Mutations in a minibinder designed against the virulence associated protein of Rhodococcus hoagii

Target sequence: MSEPGSGNVSASKVGEESNFAVRGVVVSALFYQHLEITVSGGETFDGDGGGLSVPGGGALWGTLFTRDLQRLYDETVSFEFNAAGLFVNVNFFDKDGILLGHVESGAVSTAVGIGGGTGRWHIV

Starting binder sequence: MELTKRELIEKYLDKIYEKMKKRGFGLSKKNFEELKEVIIDAIEKSEASDEIEERLKEYFKSQ

The target was the virulence associated protein of Rhodococcus hoagii, or possibly one domain of it. The site combined a surface of strands, including target Glu80, Asn82, Phe93 and Val112 through Gly115, with loops bearing target Leu30, Phe31, Leu52 and Pro55. In the 63-residue starting binder, helices 1 and 2 lay against the strands and reached the loops, while helix 3 contacted only the loops.

All structures described here, and all gains, losses and neutral effects, are computational estimates rather than measurements. Each candidate was made from the best design so far, called the baseline, and compared with it. Mutations always refer to the binder.

The first candidate carried Phe25Pro, in the loop after helix 1, where the phenylalanine had only grazed target Glu80 and Asn91. The mutation was predicted to stabilize the complex and entered the baseline. Proline made light contact with target Phe93, Gly97 and Leu99. Binder Leu13 gained contact with target Ile114, and binder Ile16 with target Leu52, although binder Arg23 lost its hydrogen bond to target Ser78 and its salt bridge to Glu80. Proline restricts the backbone, so it may have helped by shaping the loop and adjusting how helix 1 sat.

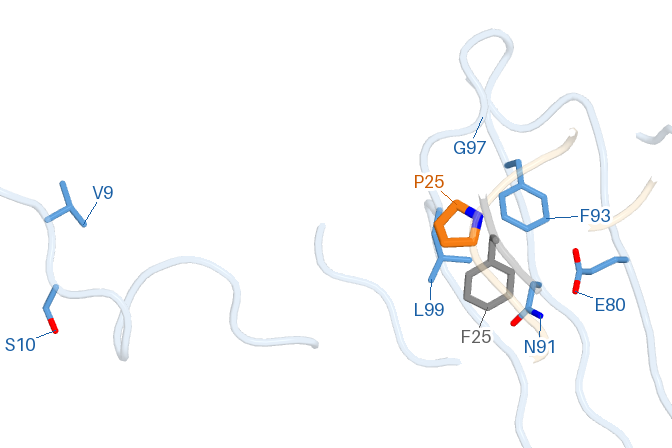
Phe25Pro is shown with the old side chain in gray, the new one in orange and target residues, including Glu80, Asn91, Phe93 and Leu99, in blue. Each close-up shows one of several predicted models, with close polar atoms joined by dashes; some don't hold up in repeat predictions, and the text doesn't count them.

Arg55Met replaced a helix 3 arginine that rested against target Phe31. This candidate came out behind in the prediction and was set aside. Methionine still met Phe31, so the contacts did not explain the loss. A polar end may suit this position better than a wholly nonpolar side chain.

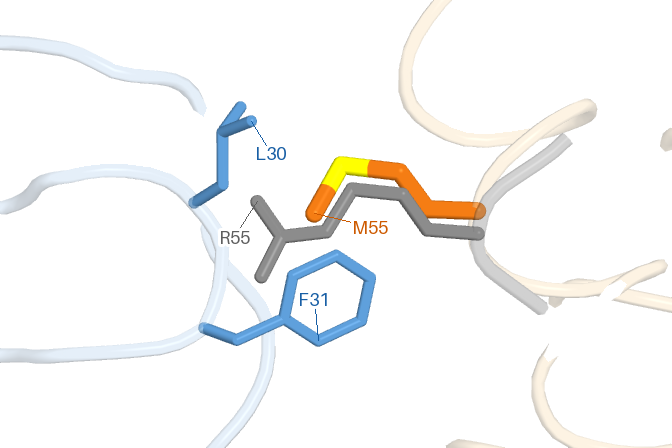
Arg55Met is shown beside target Leu30 and Phe31.

Pro25Phe/Arg55Glu reverted the loop proline, which lay lightly against target Phe93, Gly97 and Leu99, and reversed the charge of the residue on target Phe31. The calculation strongly disfavored the pair. The binder could not be placed reliably, leaving no new contacts to interpret. Because the starting design had formed a modelled interface with Phe25, the result suggested that glutamate was poorly tolerated at binder position 55.

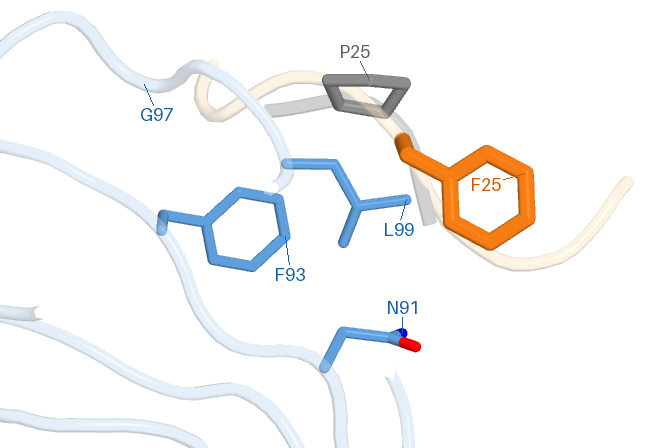
Pro25Phe is shown with target Asn91, Phe93, Gly97 and Leu99.

In Arg23Phe/Arg55Glu, the same charge reversal accompanied replacement of a helix 1 arginine that touched target Ser78, Phe93 and Gly116. The combination was predicted to be highly deleterious, and no dependable binding geometry emerged. Glu55 was a plausible contributor again, but the effect of Phe23 could not be separated from it.

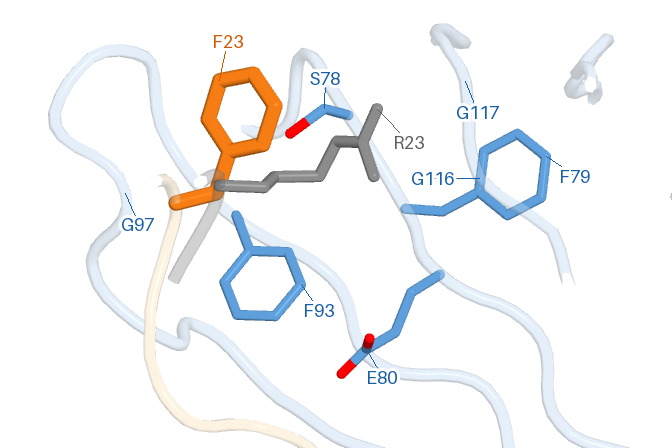
Arg23Phe is shown near target Ser78, Glu80, Phe93 and Gly116.

Pro25Phe/Leu27Met changed the loop in two places. Besides removing the proline near target Phe93, it replaced a leucine whose side chain met target Asn82 and whose backbone formed a hydrogen bond with target Glu80. This candidate came out far behind in the prediction, with its position on the target unresolved. Methionine can make the same backbone bond in principle, but its more flexible side chain may have supported the loop poorly once the proline was gone.

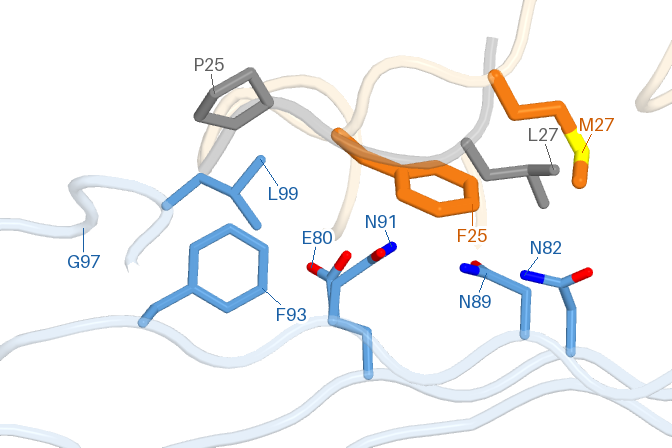
Pro25Phe and Leu27Met are shown with target Glu80, Asn82, Asn91 and Phe93.

Phe32Asp/Leu35Phe altered helix 2, where both original residues contacted target Ile114 and the leucine also reached target Asn82 and Ala84. The mutations were predicted to destabilize the complex. Asp32 made no consistent target contact, and Phe35 retained only Asn82. Elsewhere, binder Tyr17 and Leu27 moved against target Ile114 while binder Leu13 left it, and binder Arg23 lost target Ser78 and Phe93. Stripping part of the helix 2 hydrophobic cover from Ile114 was a likely cost, although neither mutation was tested alone.

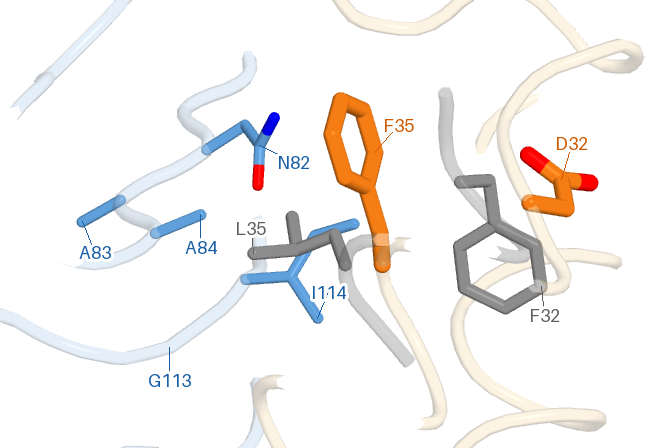
Phe32Asp and Leu35Phe are shown with target Asn82, Ala84 and Ile114.

Ile9Tyr/Ile39Met replaced one isoleucine that just reached target Leu52 and another that sat on target Gly113 and Ile114. The pair was heavily disfavored by the calculation and gave no trustworthy arrangement of the complex. Tyrosine may have crowded helix 1, or methionine may have fitted the strand less closely than the branched isoleucine.

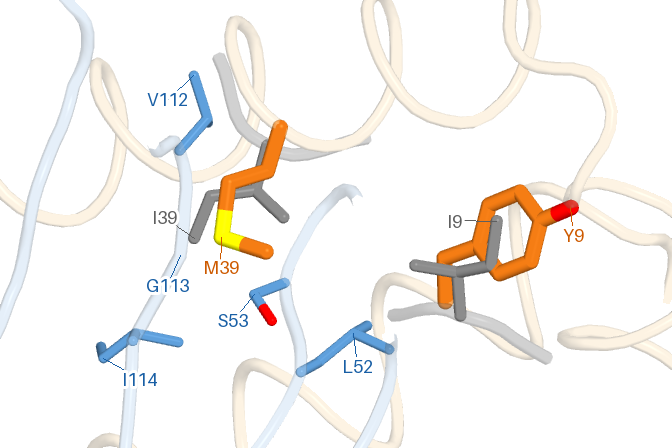
Ile9Tyr and Ile39Met are shown near target Leu52, Gly113 and Ile114.

Leu13Val/Arg23Trp shortened a helix 1 residue touching target Leu52 and Ile114, and put a bulky ring where arginine had met target Ser78, Phe93 and Gly116. A large destabilization was predicted. The binder's placement was too uncertain to assign contacts, so lost packing at position 13 and crowding at position 23 both remained possible causes.

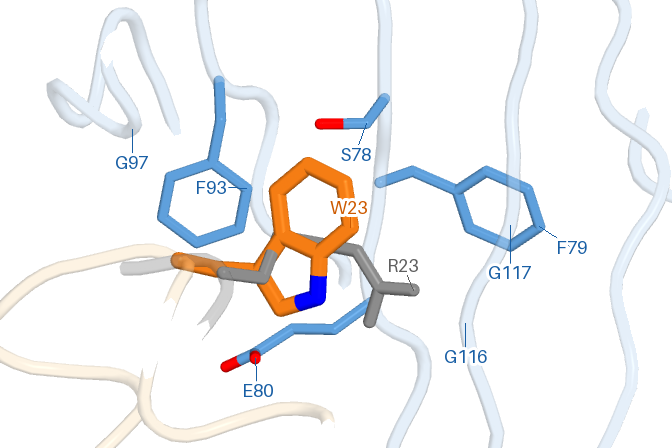
Arg23Trp is shown with target Ser78, Glu80, Phe93 and Gly116.

Tyr17Leu changed a helix 1 residue that had no persistent contact with the target. It was predicted to be neutral and was not retained. Leucine reached target Ile114, and binder Val38 gained target Ala84. However, binder Arg23 drew away from target Ser78 and Gly116, and binder Leu27 lost its backbone hydrogen bond to target Glu80. These changes may have cancelled out.

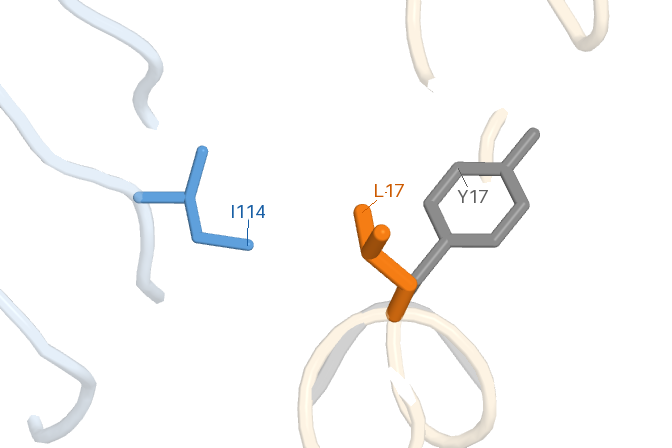
Tyr17Leu is shown next to target Ile114.

Met20Arg/Ala48Tyr replaced a helix 1 methionine lying against target Glu80 and Ile114 and a helix 3 alanine touching target Pro55. The candidate came out ahead in the prediction, and both mutations joined Pro25 in the baseline. Arg20 stayed against target Glu80, now forming a salt bridge, and made hydrogen bonds to target Asn82 and the backbone of target Phe81 and Gly115. Tyr48 kept target Pro55 and extended to Leu30. Arginine probably satisfied polar groups that methionine could only cover, while the tyrosine ring added nonpolar contact, but this comparison could not divide the credit.

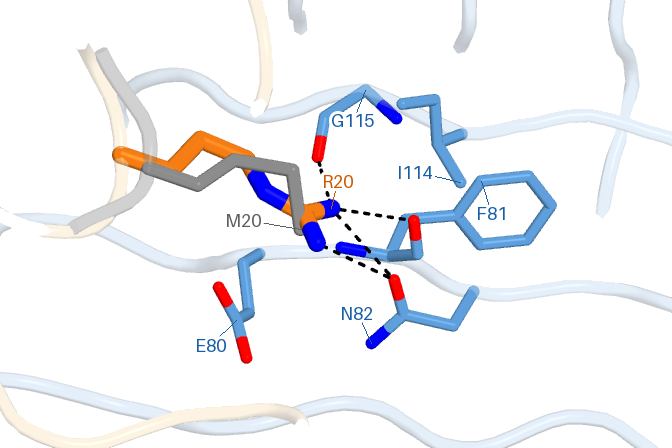
Met20Arg is shown among target Glu80, Phe81, Asn82, Ile114 and Gly115.

Arg20Asn/Gly24Val exchanged the arginine in that polar network for a short amide and added a side chain to a loop glycine that skimmed target Phe93 and Gly97. The calculation disfavored this pair by a wide margin and did not settle on a reliable complex. Asparagine lacks the reach and charge of arginine, and valine may also have resisted a loop conformation open to glycine.

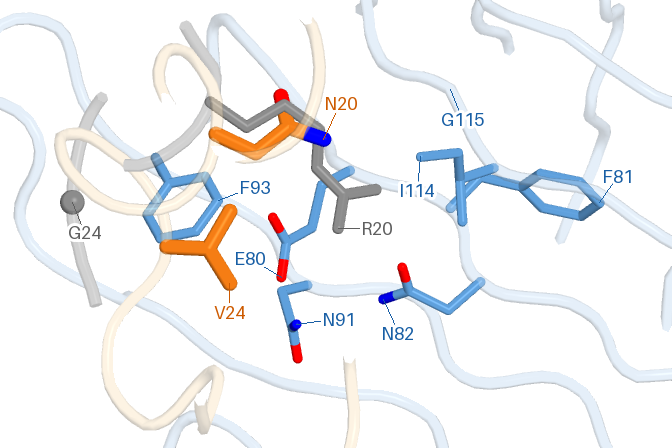
Arg20Asn and Gly24Val, laid onto the earlier design's pose, are shown with target Glu80, Asn82, Phe93 and Gly115.

Arg20Glu, made alone, reversed the charge of the side chain paired with target Glu80. It was predicted to be strongly deleterious. Glu20 still lay against Glu80, bringing like charges together, and the arginine's hydrogen bonds were gone. Binder Leu27 also lost its backbone bond to Glu80. A new hydrogen bond from binder Arg23 to the backbone of target Phe79, and closer contact between binder Pro25 and target Phe93, apparently could not offset the repulsion and the lost network.

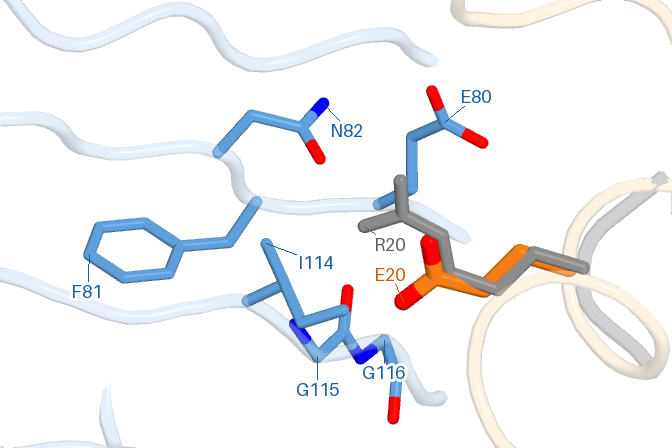
Arg20Glu is shown with target Glu80, Phe81, Asn82 and Gly115.

Arg20Ala/Tyr48Lys cut the arginine facing target Glu80 back to a methyl group and replaced the tyrosine on target Leu30 and Pro55. This candidate fell far behind the baseline in the prediction. Ala20 scarcely reached Glu80, whereas Lys48 preserved the tyrosine's partners and binder Val38 gained target Ala84. The contacts pointed to the missing arginine network as the likelier cause, though a cost from lysine could not be excluded.

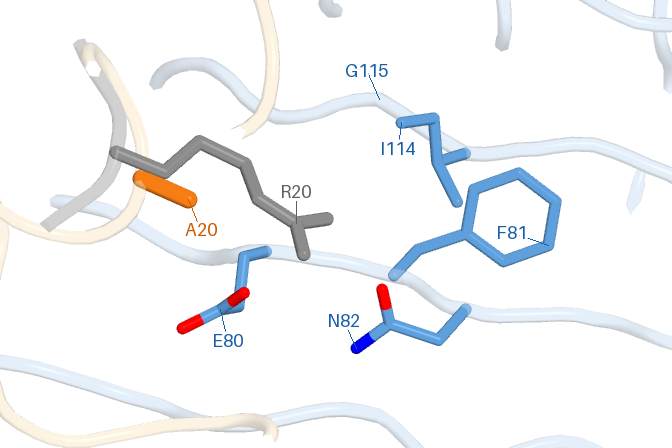
Arg20Ala is shown near target Glu80, Asn82 and Ile114.

Arg20Thr placed a small polar residue where arginine had linked target Glu80, Phe81, Asn82 and Gly115. The mutation was predicted to destabilize the complex severely, and no credible bound orientation was found. Threonine is uncharged, was probably too short to span these groups, and is less suited to a helix. Binder Tyr48 was still present and evidently could not compensate.

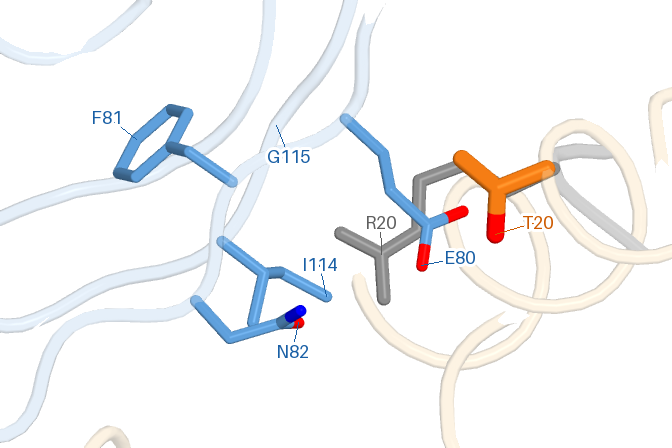
Arg20Thr is shown with target Glu80, Phe81, Asn82 and Gly115.

Arg20Tyr/Leu27Tyr introduced aromatic rings at two positions that both engaged target Glu80 and Asn82. The pair was strongly disfavored by the calculation, and its contacts could not be determined with confidence. Tyrosine offers length and a hydroxyl group but no positive charge, and the two rings may have competed for space over the same strand.

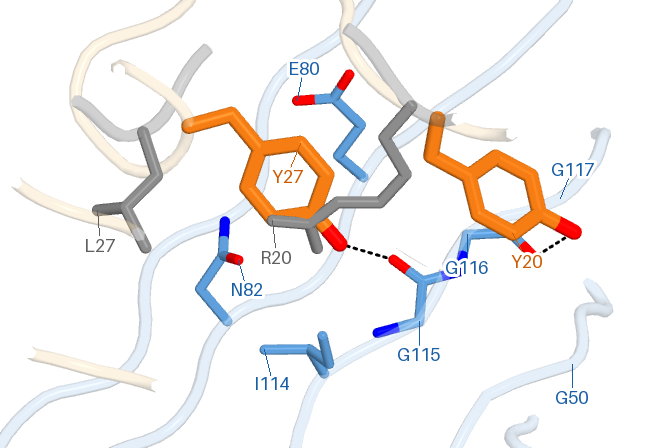
Arg20Tyr and Leu27Tyr are shown near target Glu80, Asn82, Ile114 and Gly115.

Tyr12Met/Ile52Val changed a helix 1 tyrosine contacting target Phe31 and Leu52 and a helix 3 isoleucine contacting target Leu30 and Leu52. The candidate came out about level in the prediction, and the baseline stayed as it was. Met12 retained only target Leu52, and Val52 only target Leu30. This hydrophobic patch seemed to tolerate somewhat smaller nonpolar side chains, although opposing effects of the two mutations were also possible.

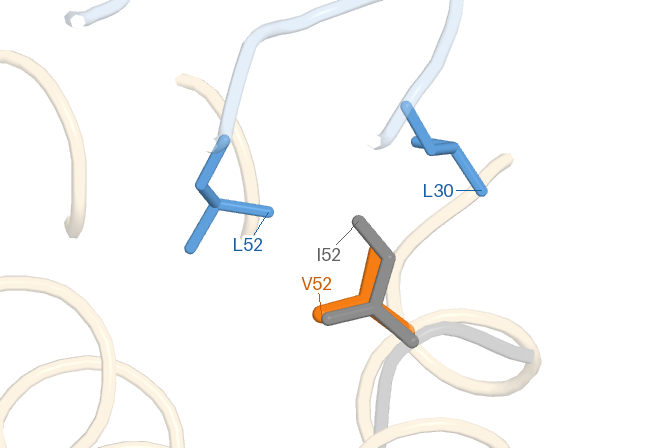
Ile52Val is shown beside target Leu30 and Leu52.

Ile52Val/Arg55Gln combined the same shortening next to target Leu30 and Leu52 with a neutral amide in place of the arginine on target Phe31. The pair was predicted to be beneficial and became the baseline. Both new residues kept their predecessors' partners. Farther away, binder Arg20 gained target Ile114 as binder Leu13 lost it, and binder Arg23 formed a salt bridge with target Glu80 and touched Gly97. The benefit may therefore have come from a small shift in how the whole binder sat. Glutamine also kept position 55 polar, unlike methionine, without the negative charge of glutamate, but neither mutation was isolated.

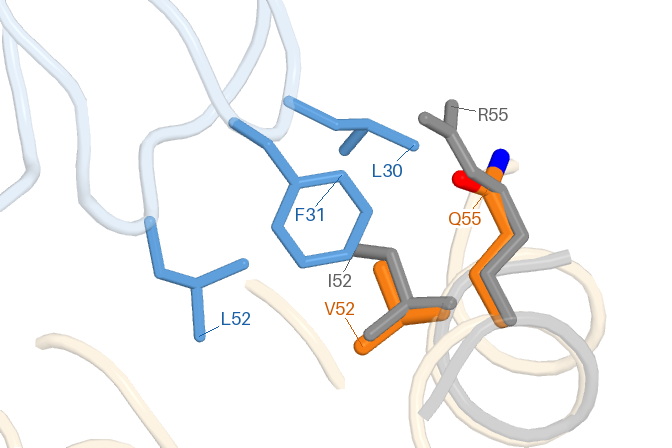
Ile52Val and Arg55Gln are shown with target Leu30, Phe31 and Leu52.

The best design overall carried Met20Arg/Phe25Pro/Ala48Tyr/Ile52Val/Arg55Gln. It came out far ahead of the starting design in the prediction, and its interface was modelled with confidence.

Final binder sequence: MELTKRELIEKYLDKIYEKRKKRGPGLSKKNFEELKEVIIDAIEKSEYSDEVEEQLKEYFKSQ

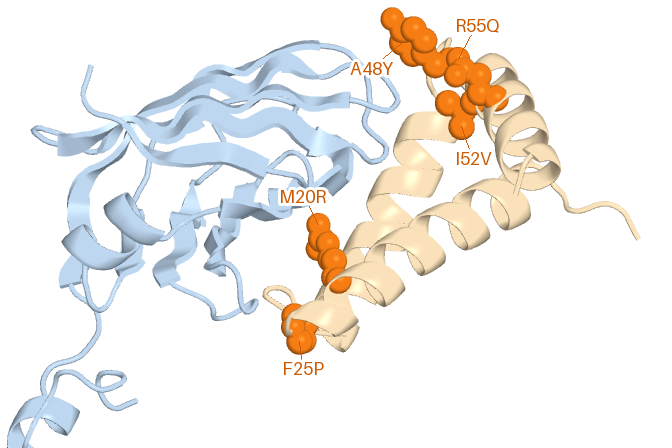
The whole final complex is shown with the target in pale blue, the binder in pale orange and the side chains that differ from the start as orange spheres.

Against this target, the predictions most clearly favored arginine at binder position 20, where a long, positively charged side chain could pair with target Glu80 and hydrogen bond to Asn82 and the backbone of Phe81 and Gly115. Glutamate and threonine were each strongly disfavored there, as were paired mutations containing asparagine, alanine or tyrosine. Around this polar center, the preferred design had binder Arg23 and the backbone of binder Leu27 also engaging target Glu80, with proline at loop position 25.

The rest of the favored interface was largely hydrophobic. Binder Ile16, Phe32 and Ile39 covered target Ile114, binder Leu35 and Val38 met target Ala84, and binder Tyr12, Leu13 and Ile43 gathered around target Leu52. On helix 3, the calculation favored a design with Tyr48 against target Leu30 and Pro55, a compact Val52, and a neutral, polar Gln55 against target Phe31, although their separate contributions remained unknown. The predictions argued against methionine at binder position 55. With less certainty, because the mutations came in pairs, they also argued against acidic residues at binder positions 32 and 55, aromatic replacements at positions 9, 23, 27 and 35, and methionine at positions 27 and 39.